Student: The target is a bacterial four helix bundle protein: MFRFKKFQVYKDSKEFVKFCENVISKTKINHNKDLTVQIRRAMLSVILNIAEGSGCDTDKEFSRFLEISLRSVYEIVAAFDFAYDINLISELSFKEIENKAEQICKQLNGFRRSLKNKNVQL

The starting design is an antibody Fv: VH: EVQLQQSGAELVKPGASVKLSCKASGYDFTYAKIHWVKQRPGQGLEWIGLIKMASGTTYYNEKFKTRATLTVDKSSSTAYMQLSSLTSEDSAVYYCARPAADTPPEQLYVWGTGTTVTVSS VL: QIVLTQSPALMAASPGEKVTITCSVSSSVDTDNLHWYQQKSETSPKPWIYGASNLVSGVPIRFSGSGSGTSYSLTISSLEAEDAATYYCQQKSGPWLTFGGGTKLEIK

This is the structural model for those sequences.
């Protein structure tokens, strides 16, 4: 019944969020409560908006929720970029976050394009 | 081999500007921070600032903020430092350096060989 | 605005002596953020000790680092002639870095 569980972007987004959580817990980000709260809110927003969008009556509404997920990925990248600026994480950790985030963005944009073209294959 | 190759010595007049280069090689520098450090003859190390190669984001030592400009050319993996309104106090060796990639940026691990700037009246 | 004060500014010691160089920091810093460099004449600085106490690969084991908060030191257990150099401490605070004034170590 919950079709979003089968979406590749949903599965990959959960793996991405788990990776982000691991970075937070292993680094001094975990000692910065304001930053940690903002990142974790955005992490949940990615996966929850995919799920909520899958329950919409129209492809237009679904695409709007996928856009919200996309914006949440941008927020995650911005927060980790700042964490890198102030030396809370390494260059390699930030590179890995951004590379994984880019893949999620490509999947979300591809899914949104398929909804516009009535193509549900992703 | 990770390297930072710096431009050659500069002889300049007071009041002029100089633009120094730091070319990164042997590593993907897309996400690197490049720092600049000044050392006058017989003097200590003085941090000027840093630039992020990917975005061009900069942080400056307040002492240099009005005269130093850090820039990057991502296509050539080259960082630049321009220093304006030169005086004899600017006669120094200028280093570029970067932290290790696998730890939080803590210690400047790779150093360039330095560029000597001489401001002569 | 963090100021690092190194002491002494200049010292001389004989081979085999124990040498201690200090770095006083105007505000408490995390030990992970305090580093040391060695610089010999006409060369760029070399990373030497990171995170207050960890030796960079290739640094002789006669070197050690210690300290916390506002007080840090670099120690050479038995001085060798090749250790003649200037030693700098460095801290970071967010994206900003500050160096100490240096300690020049000469061999008698």
């Amino acid at each position: 019944m919950f079709r979003f569980k089968k979406f590749q972007v949903y599965k990959d987004s959960k793996e991405f969020v788990k990776f982000c959580e691991n970075v937070i817990s292993k680094t001094k980000i975990n000692h910065n409560k304001d930053l940690t709260v903002q990142i974790r809110r955005a992490m949940l927003s990615v996966i929850l908006n995919i799920a909520e969008g899958s329950g919409c009556d129209t492809d237009k509404e679904f695409s709007r929720f996928l856009e919200i997920s996309l914006r949440s990925v941008y927020e995650i990248v911005a927060a980790f970029d700042f964490a890198y600026d102030i030396n809370l994480i390494s260059e390699l950790s930030f590179k890995e976050i951004e590379n994984k985030a880019e893949q999620i963005c490509k999947q979300l944009n591809g899914f949104r394009r398929s909804l516009k073209n009535k193509n549900v294959q992703l | 081999e990770v390297q930072l190759q710096q431009s050659g010595a500069e002889l300049v007049k007071p009041g002029a500007s100089v633009k120094l280069s730091c070319k990164a090689s042997g590593y993907d520098f897309t996400y690197a921070k490049i720092h600049w450090v000044k050392q006058r003859p017989g003097q200590g190390l003085e941090w000027i600032g840093l630039i992020k190669m990917a975005s061009g984001t900069t942080y400056y030592n307040e002492k240099f903020k009005t005269r130093a400009t850090l820039t990057v050319d991502k296509s050539s993996s080259t960082a630049y430092m321009q220093l304006s309104s030169l005086t004899s106090e600017d006669s120094a060796v200028y280093y570029c350096a970067r932290p290790a990639a696998d730890t939080p940026p803590e210690q400047l691990y790779v150093w360039g060989t330095g560029t000597t700037v001489t401001v002569s009246s | 605005q963090i100021v690092l004060t190194q002491s002494p500014a200049l010292m001389a010691a004989s081979p085999g002596e124990k040498v201690t160089i200090t770095c006083s920091v105007s505000s408490s810093v995390d030990t992970d953020n305090l580093h040391w460099y060695q610089q010999k004449s006409e060369t760029s600085p070399k990373p030497w000790i990171y995170g207050a106490s960890n030796l960079v690969s290739g640094v002789p084991i006669r070197f050690s680092g210690s300290g916390s908060g506002t007080s840090y030191s670099l120690t050479i257990s038995s001085l060798e002639a090749e250790d003649a150099a200037t030693y700098y401490c460095q801290q970071k605070s967010g994206p900003w870095l500050t160096f100490g004034g240096g300690t020049k170590l000469e061999i008698k």

How does it sit on the target?

Tutor: All structures and outcomes here are predictions, with no measured affinities behind them. HC and LC mark the binder's heavy and light chains, each numbered sequentially.

The Fv covers the target's loop from Asn87 to Ser90 and the flanking helices. HC Tyr31 lies against target Glu91, Phe94, Lys95 and Glu98, while HC Ala101 meets Glu91 and Leu92. Salt bridges link HC Lys52 to target Asp81 and Asp85, HC Arg98 to Glu91, HC Asp28 to Lys95, and LC Asp30 and Asp32 to Lys28. Each step is compared with the parent sequence, the best design so far.

Student: What does HC Tyr31Pro + Pro105Asp do?

Tutor: Predicted affinity decreases sharply. HC Tyr31 supplies packing and hydrogen bonds to target Tyr84 and Glu98, and HC Pro105 rests on Tyr84 and Asn87. The variant has no reliable modelled placement, so its contacts are unknown, and either mutation could be responsible.

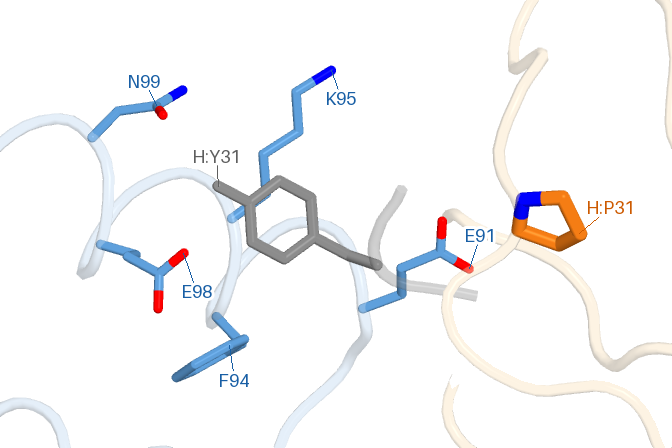
HC Tyr31Pro is overlaid on the parent's pose near target Glu91, Phe94 and Glu98, with the old side chain gray, the new one orange and target residues blue. The close-ups each come from a single predicted structure, whose polar contacts are dashed; the description keeps to bonds found in a majority of the models.

Student: And HC Tyr31Arg alone?

Tutor: It is expected to be a much weaker binder. Again the complex cannot be placed with confidence. A flexible, charged side chain may be a poor substitute for a flat ring against this helix.

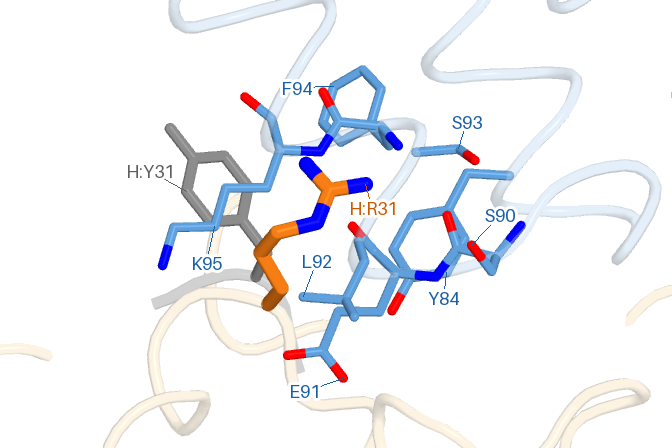
HC Tyr31Arg is overlaid on the parent's pose near target Tyr84, Glu91, Phe94 and Lys95.

Student: How about HC Ala101Pro + Glu106Gln?

Tutor: It outperforms in silico and becomes the parent sequence. HC Pro101 keeps alanine's packing and backbone hydrogen bonds with target Glu91 and Leu92. HC Glu106 only grazes target Asn87, and glutamine makes no lasting contact here. Proline may stiffen CDR-H3, and shedding a negative charge may suit this acidic surface, but their contributions cannot be separated.

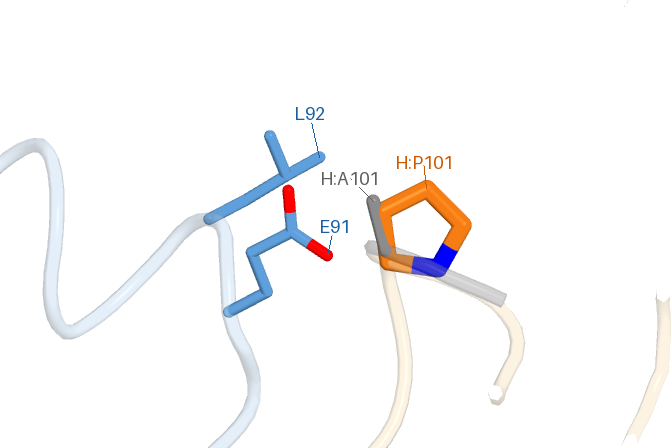
HC Ala101Pro is shown with target Glu91 and Leu92.

Student: What follows from HC Thr57Lys + Tyr59Val?

Tutor: Predicted affinity is far lower. HC Tyr59 lies against target Asp85 and hydrogen bonds to it, while HC Thr57 brushes it. Neither replacement holds a contact. HC Lys33 also loses its bond to the Asp85 backbone, and LC Pro95 leaves target Ile86. Valine probably lacks the reach and hydroxyl this site favors, though the lysine may contribute.

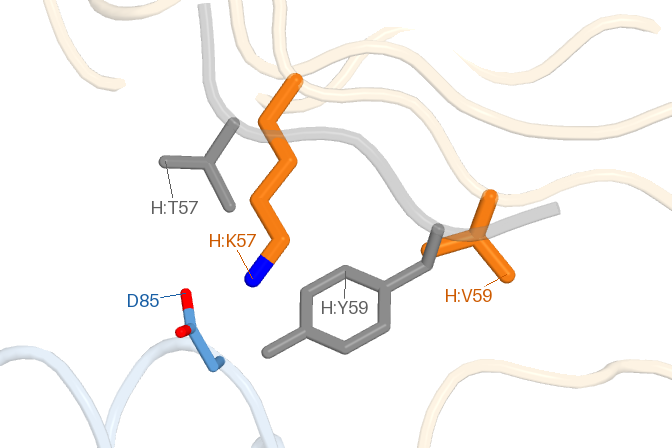
HC Thr57Lys + Tyr59Val is shown with target Asp85.

Student: And HC Ala32Trp + LC Asp30Phe?

Tutor: The pair is predicted to be strongly deleterious. The salt bridge from LC Asp30 to target Lys28 gives way to a glancing touch. HC Trp32, despite its bulk, only skims target Glu91, where alanine skims Tyr84 too. HC Lys52 gains packing on target Asp85, but the lost charge pair, the added bulk or both apparently outweigh it.

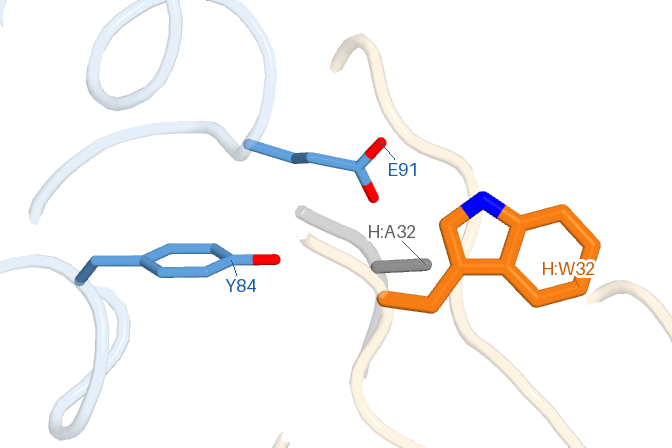
HC Ala32Trp appears beside target Tyr84 and Glu91.

Student: What about HC Tyr31Asn?

Tutor: It underperforms in silico. Asparagine keeps the backbone hydrogen bond to target Tyr84 and the packing on Glu91, but loses Phe94, Lys95 and Glu98. Although HC Lys52 now leans on Tyr84, the short amide seems unable to replace the ring's coverage.

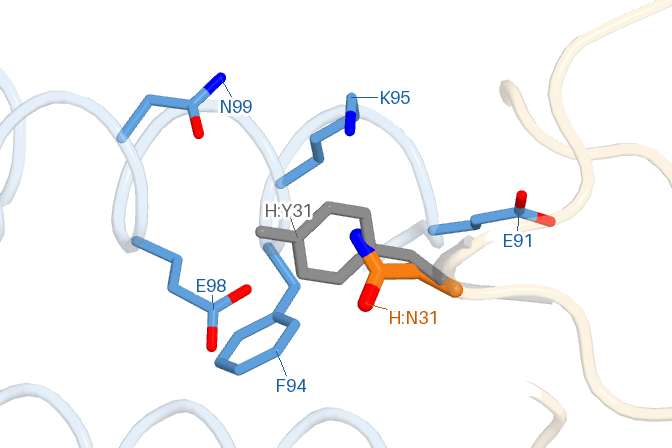
HC Tyr31Asn appears with target Glu91, Phe94, Lys95 and Glu98.

Student: How does HC Arg98Glu + LC Asp30Asn fare?

Tutor: Predicted affinity decreases greatly, and no dependable pose emerges. Both original residues form salt bridges, to target Glu91 and Lys28 respectively. Facing Glu91 with another acid could be repulsive, and neutral asparagine cannot balance Lys28's charge.

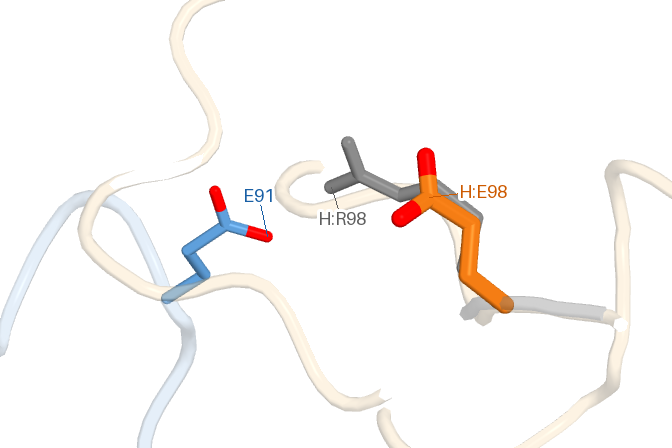
HC Arg98Glu is overlaid on the parent's pose beside target Glu91.

Student: And HC Lys33Thr + Pro101Lys?

Tutor: This is expected to be a far weaker binder, and its placement is uncertain. HC Lys33 hydrogen bonds to target Asn87 and the backbone of Tyr84 and Asp85, which threonine is probably too short to reach. Replacing HC Pro101 may also loosen the loop at target Glu91 and Leu92.

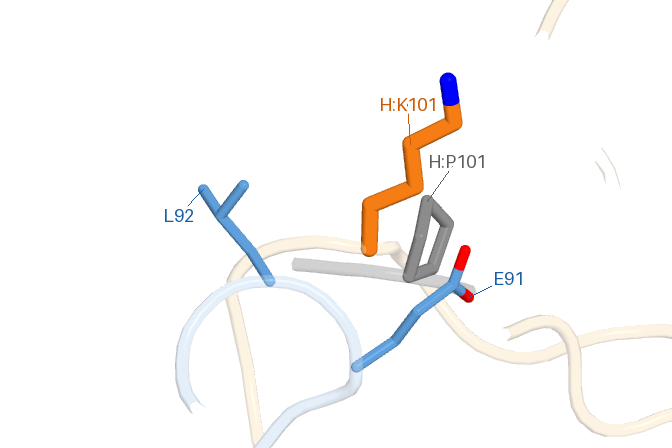
HC Pro101Lys is shown with target Glu91 and Leu92.

Student: What does HC Tyr31Arg do in the current parent sequence?

Tutor: Predicted affinity is lower, though the drop is smaller than before. This time there is a pose: arginine keeps the backbone bond to target Tyr84, lies on Phe94 and Lys95, forms a salt bridge with Glu98 and hydrogen bonds to Asn99. Packing on Glu91 and Glu98 disappears, suggesting that broad aromatic contact matters more than added polar bonds.

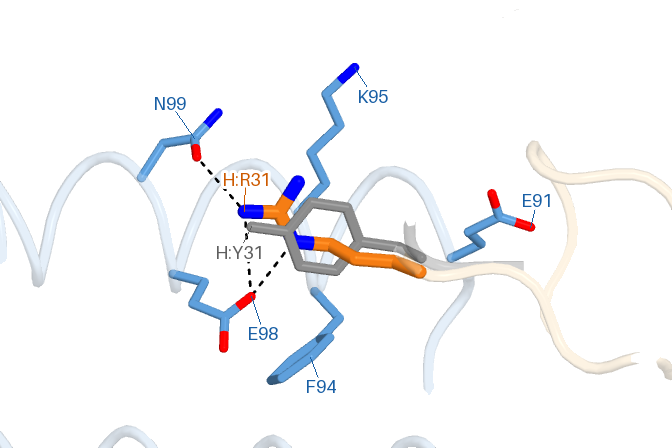
HC Tyr31Arg appears with target Glu91, Phe94, Lys95, Glu98 and Asn99.

Student: What about HC Lys52Arg + Arg98Gly?

Tutor: It underperforms by a wide margin in silico. HC Arg52 preserves the salt bridges to target Asp81 and Asp85 and adds packing on Tyr84, while HC Pro105 gains target Ile89. However, HC Gly98 gives up the Glu91 salt bridge, HC Pro101 loses its Glu91 backbone bond and Leu92 packing, and HC Lys33 loses its Asp85 bond. Glycine is the likelier cause, though it is not tested alone.

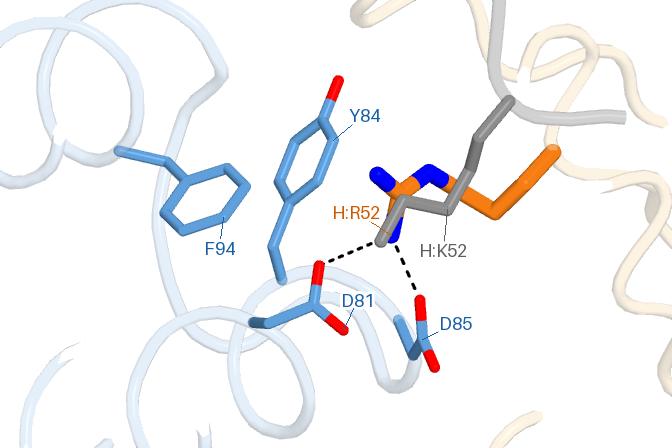
HC Lys52Arg is shown with target Asp81, Tyr84 and Asp85.

Student: And HC Pro101Thr + Thr103Met?

Tutor: The step is predicted to be highly deleterious. HC Thr101 retains the backbone bonds but stops packing against target Leu92. HC Met103 merely brushes target Ser90, as threonine does, plus Glu91. Elsewhere, HC Lys33 and Tyr59 let go of target Asp85, hinting that changes in CDR-H3 shift the wider interface.

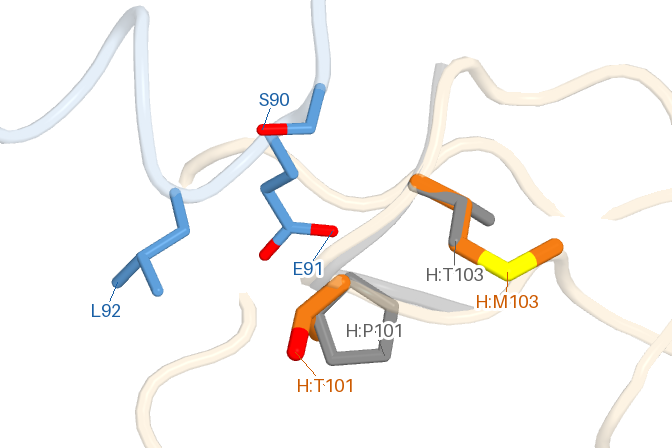
HC Pro101Thr + Thr103Met appears with target Ser90, Glu91 and Leu92.

Student: What comes of HC Ala100Pro + Tyr109Met?

Tutor: Predicted affinity increases, and both mutations carry forward. Neither position steadily touches the target, before or after. HC Lys52 gains packing on target Tyr84, while LC Asp32 loses packing on Lys28. These contacts do not explain the gain; an effect on loop shape is possible.

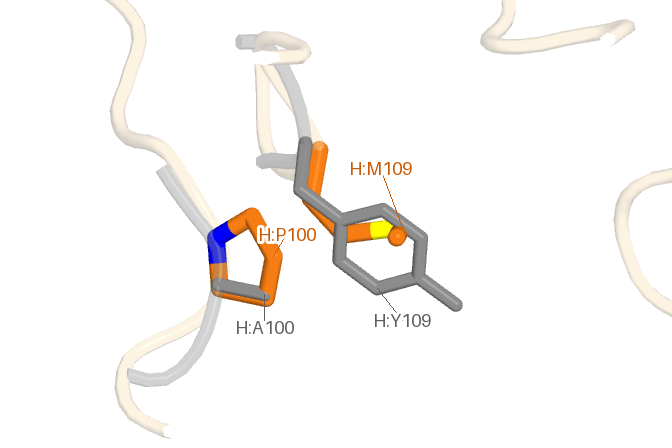
HC Ala100Pro + Tyr109Met is shown with no target residue near enough to draw.

Student: How about LC Lys92Leu?

Tutor: It is predicted to be beneficial and joins the parent sequence. Before this mutation, lysine hydrogen bonds to the backbone of target Ile86 and Asn87 and rests against Asn87; leucine keeps only the packing. LC Asp32 regains its packing on target Lys28, while HC Gln106 loses an Asn87 hydrogen bond it has picked up. Perhaps leucine is cheaper to bury than a charge, offsetting the lost bonds.

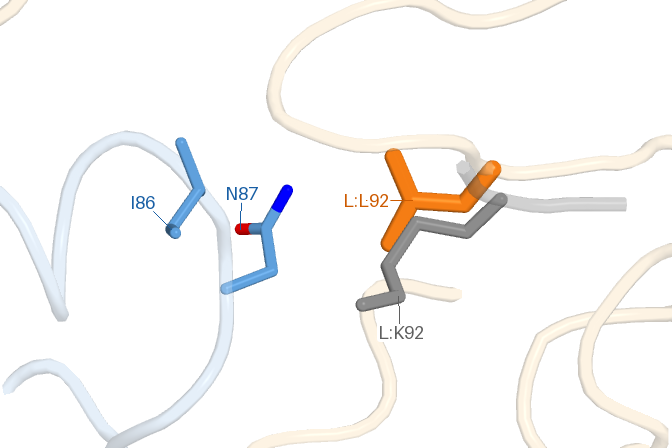
LC Lys92Leu appears with target Ile86 and Asn87.

Student: And HC Ala54Leu + Pro99Gly?

Tutor: It is predicted to be roughly neutral, so the parent sequence stays. HC Leu54 just reaches target Glu98, where alanine has no steady contact, and HC position 99 has none either way. HC Gln106 loses packing on target Asn87, with little apparent net effect.

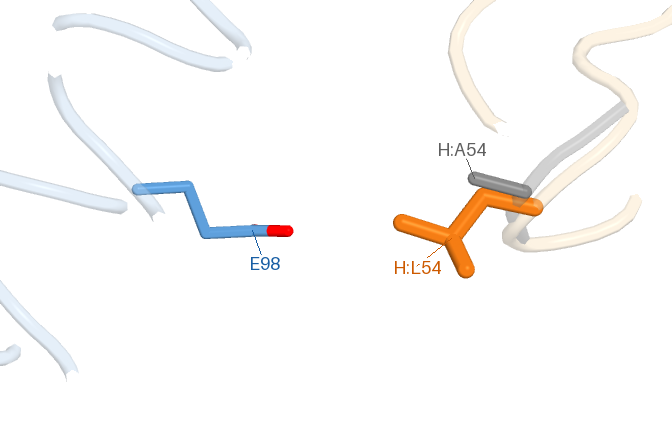
HC Ala54Leu is shown with target Glu98.

Student: Which design is best overall?

Tutor: The one carrying HC Ala100Pro + Ala101Pro + Glu106Gln + Tyr109Met and LC Lys92Leu. Its predicted affinity is far higher than the starting design's, and its interface is modelled with confidence. Its sequence is: VH: EVQLQQSGAELVKPGASVKLSCKASGYDFTYAKIHWVKQRPGQGLEWIGLIKMASGTTYYNEKFKTRATLTVDKSSSTAYMQLSSLTSEDSAVYYCARPPPDTPPQQLMVWGTGTTVTVSS VL: QIVLTQSPALMAASPGEKVTITCSVSSSVDTDNLHWYQQKSETSPKPWIYGASNLVSGVPIRFSGSGSGTSYSLTISSLEAEDAATYYCQQLSGPWLTFGGGTKLEIK

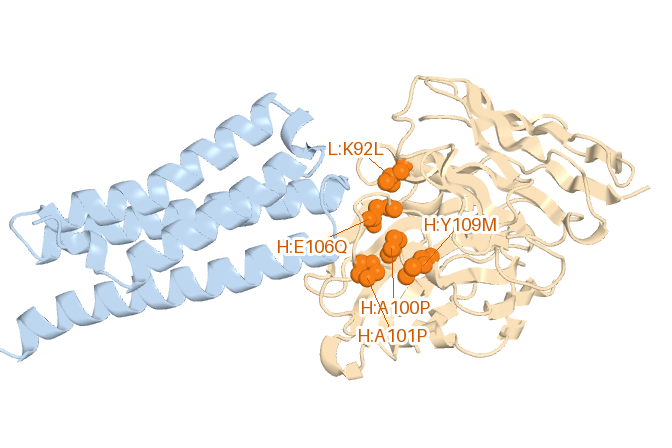
The whole final complex shows the target in pale blue and the binder in pale orange, with side chains that differ from the start as orange spheres.

Student: So what does this target want from a binder?

Tutor: The predictions favor tyrosine at HC 31, spread along the target helix from Glu91 to Glu98, and at HC 59, reaching target Asp85. They favor long, positive side chains at HC 33, 52 and 98 around the target's acidic patch, and acids at LC 30 and 32 facing target Lys28. They also prefer a proline-rich CDR-H3 whose backbone meets target Glu91 and Leu92, and leucine over lysine at LC 92 beside target Asn87.

Only HC 31 and LC 92 are changed alone, so the rest is inferred from paired mutations and contacts. On that evidence, avoid replacing the interface tyrosines, removing or reversing salt-bridging charges, shortening HC Lys33, or giving up HC Pro101.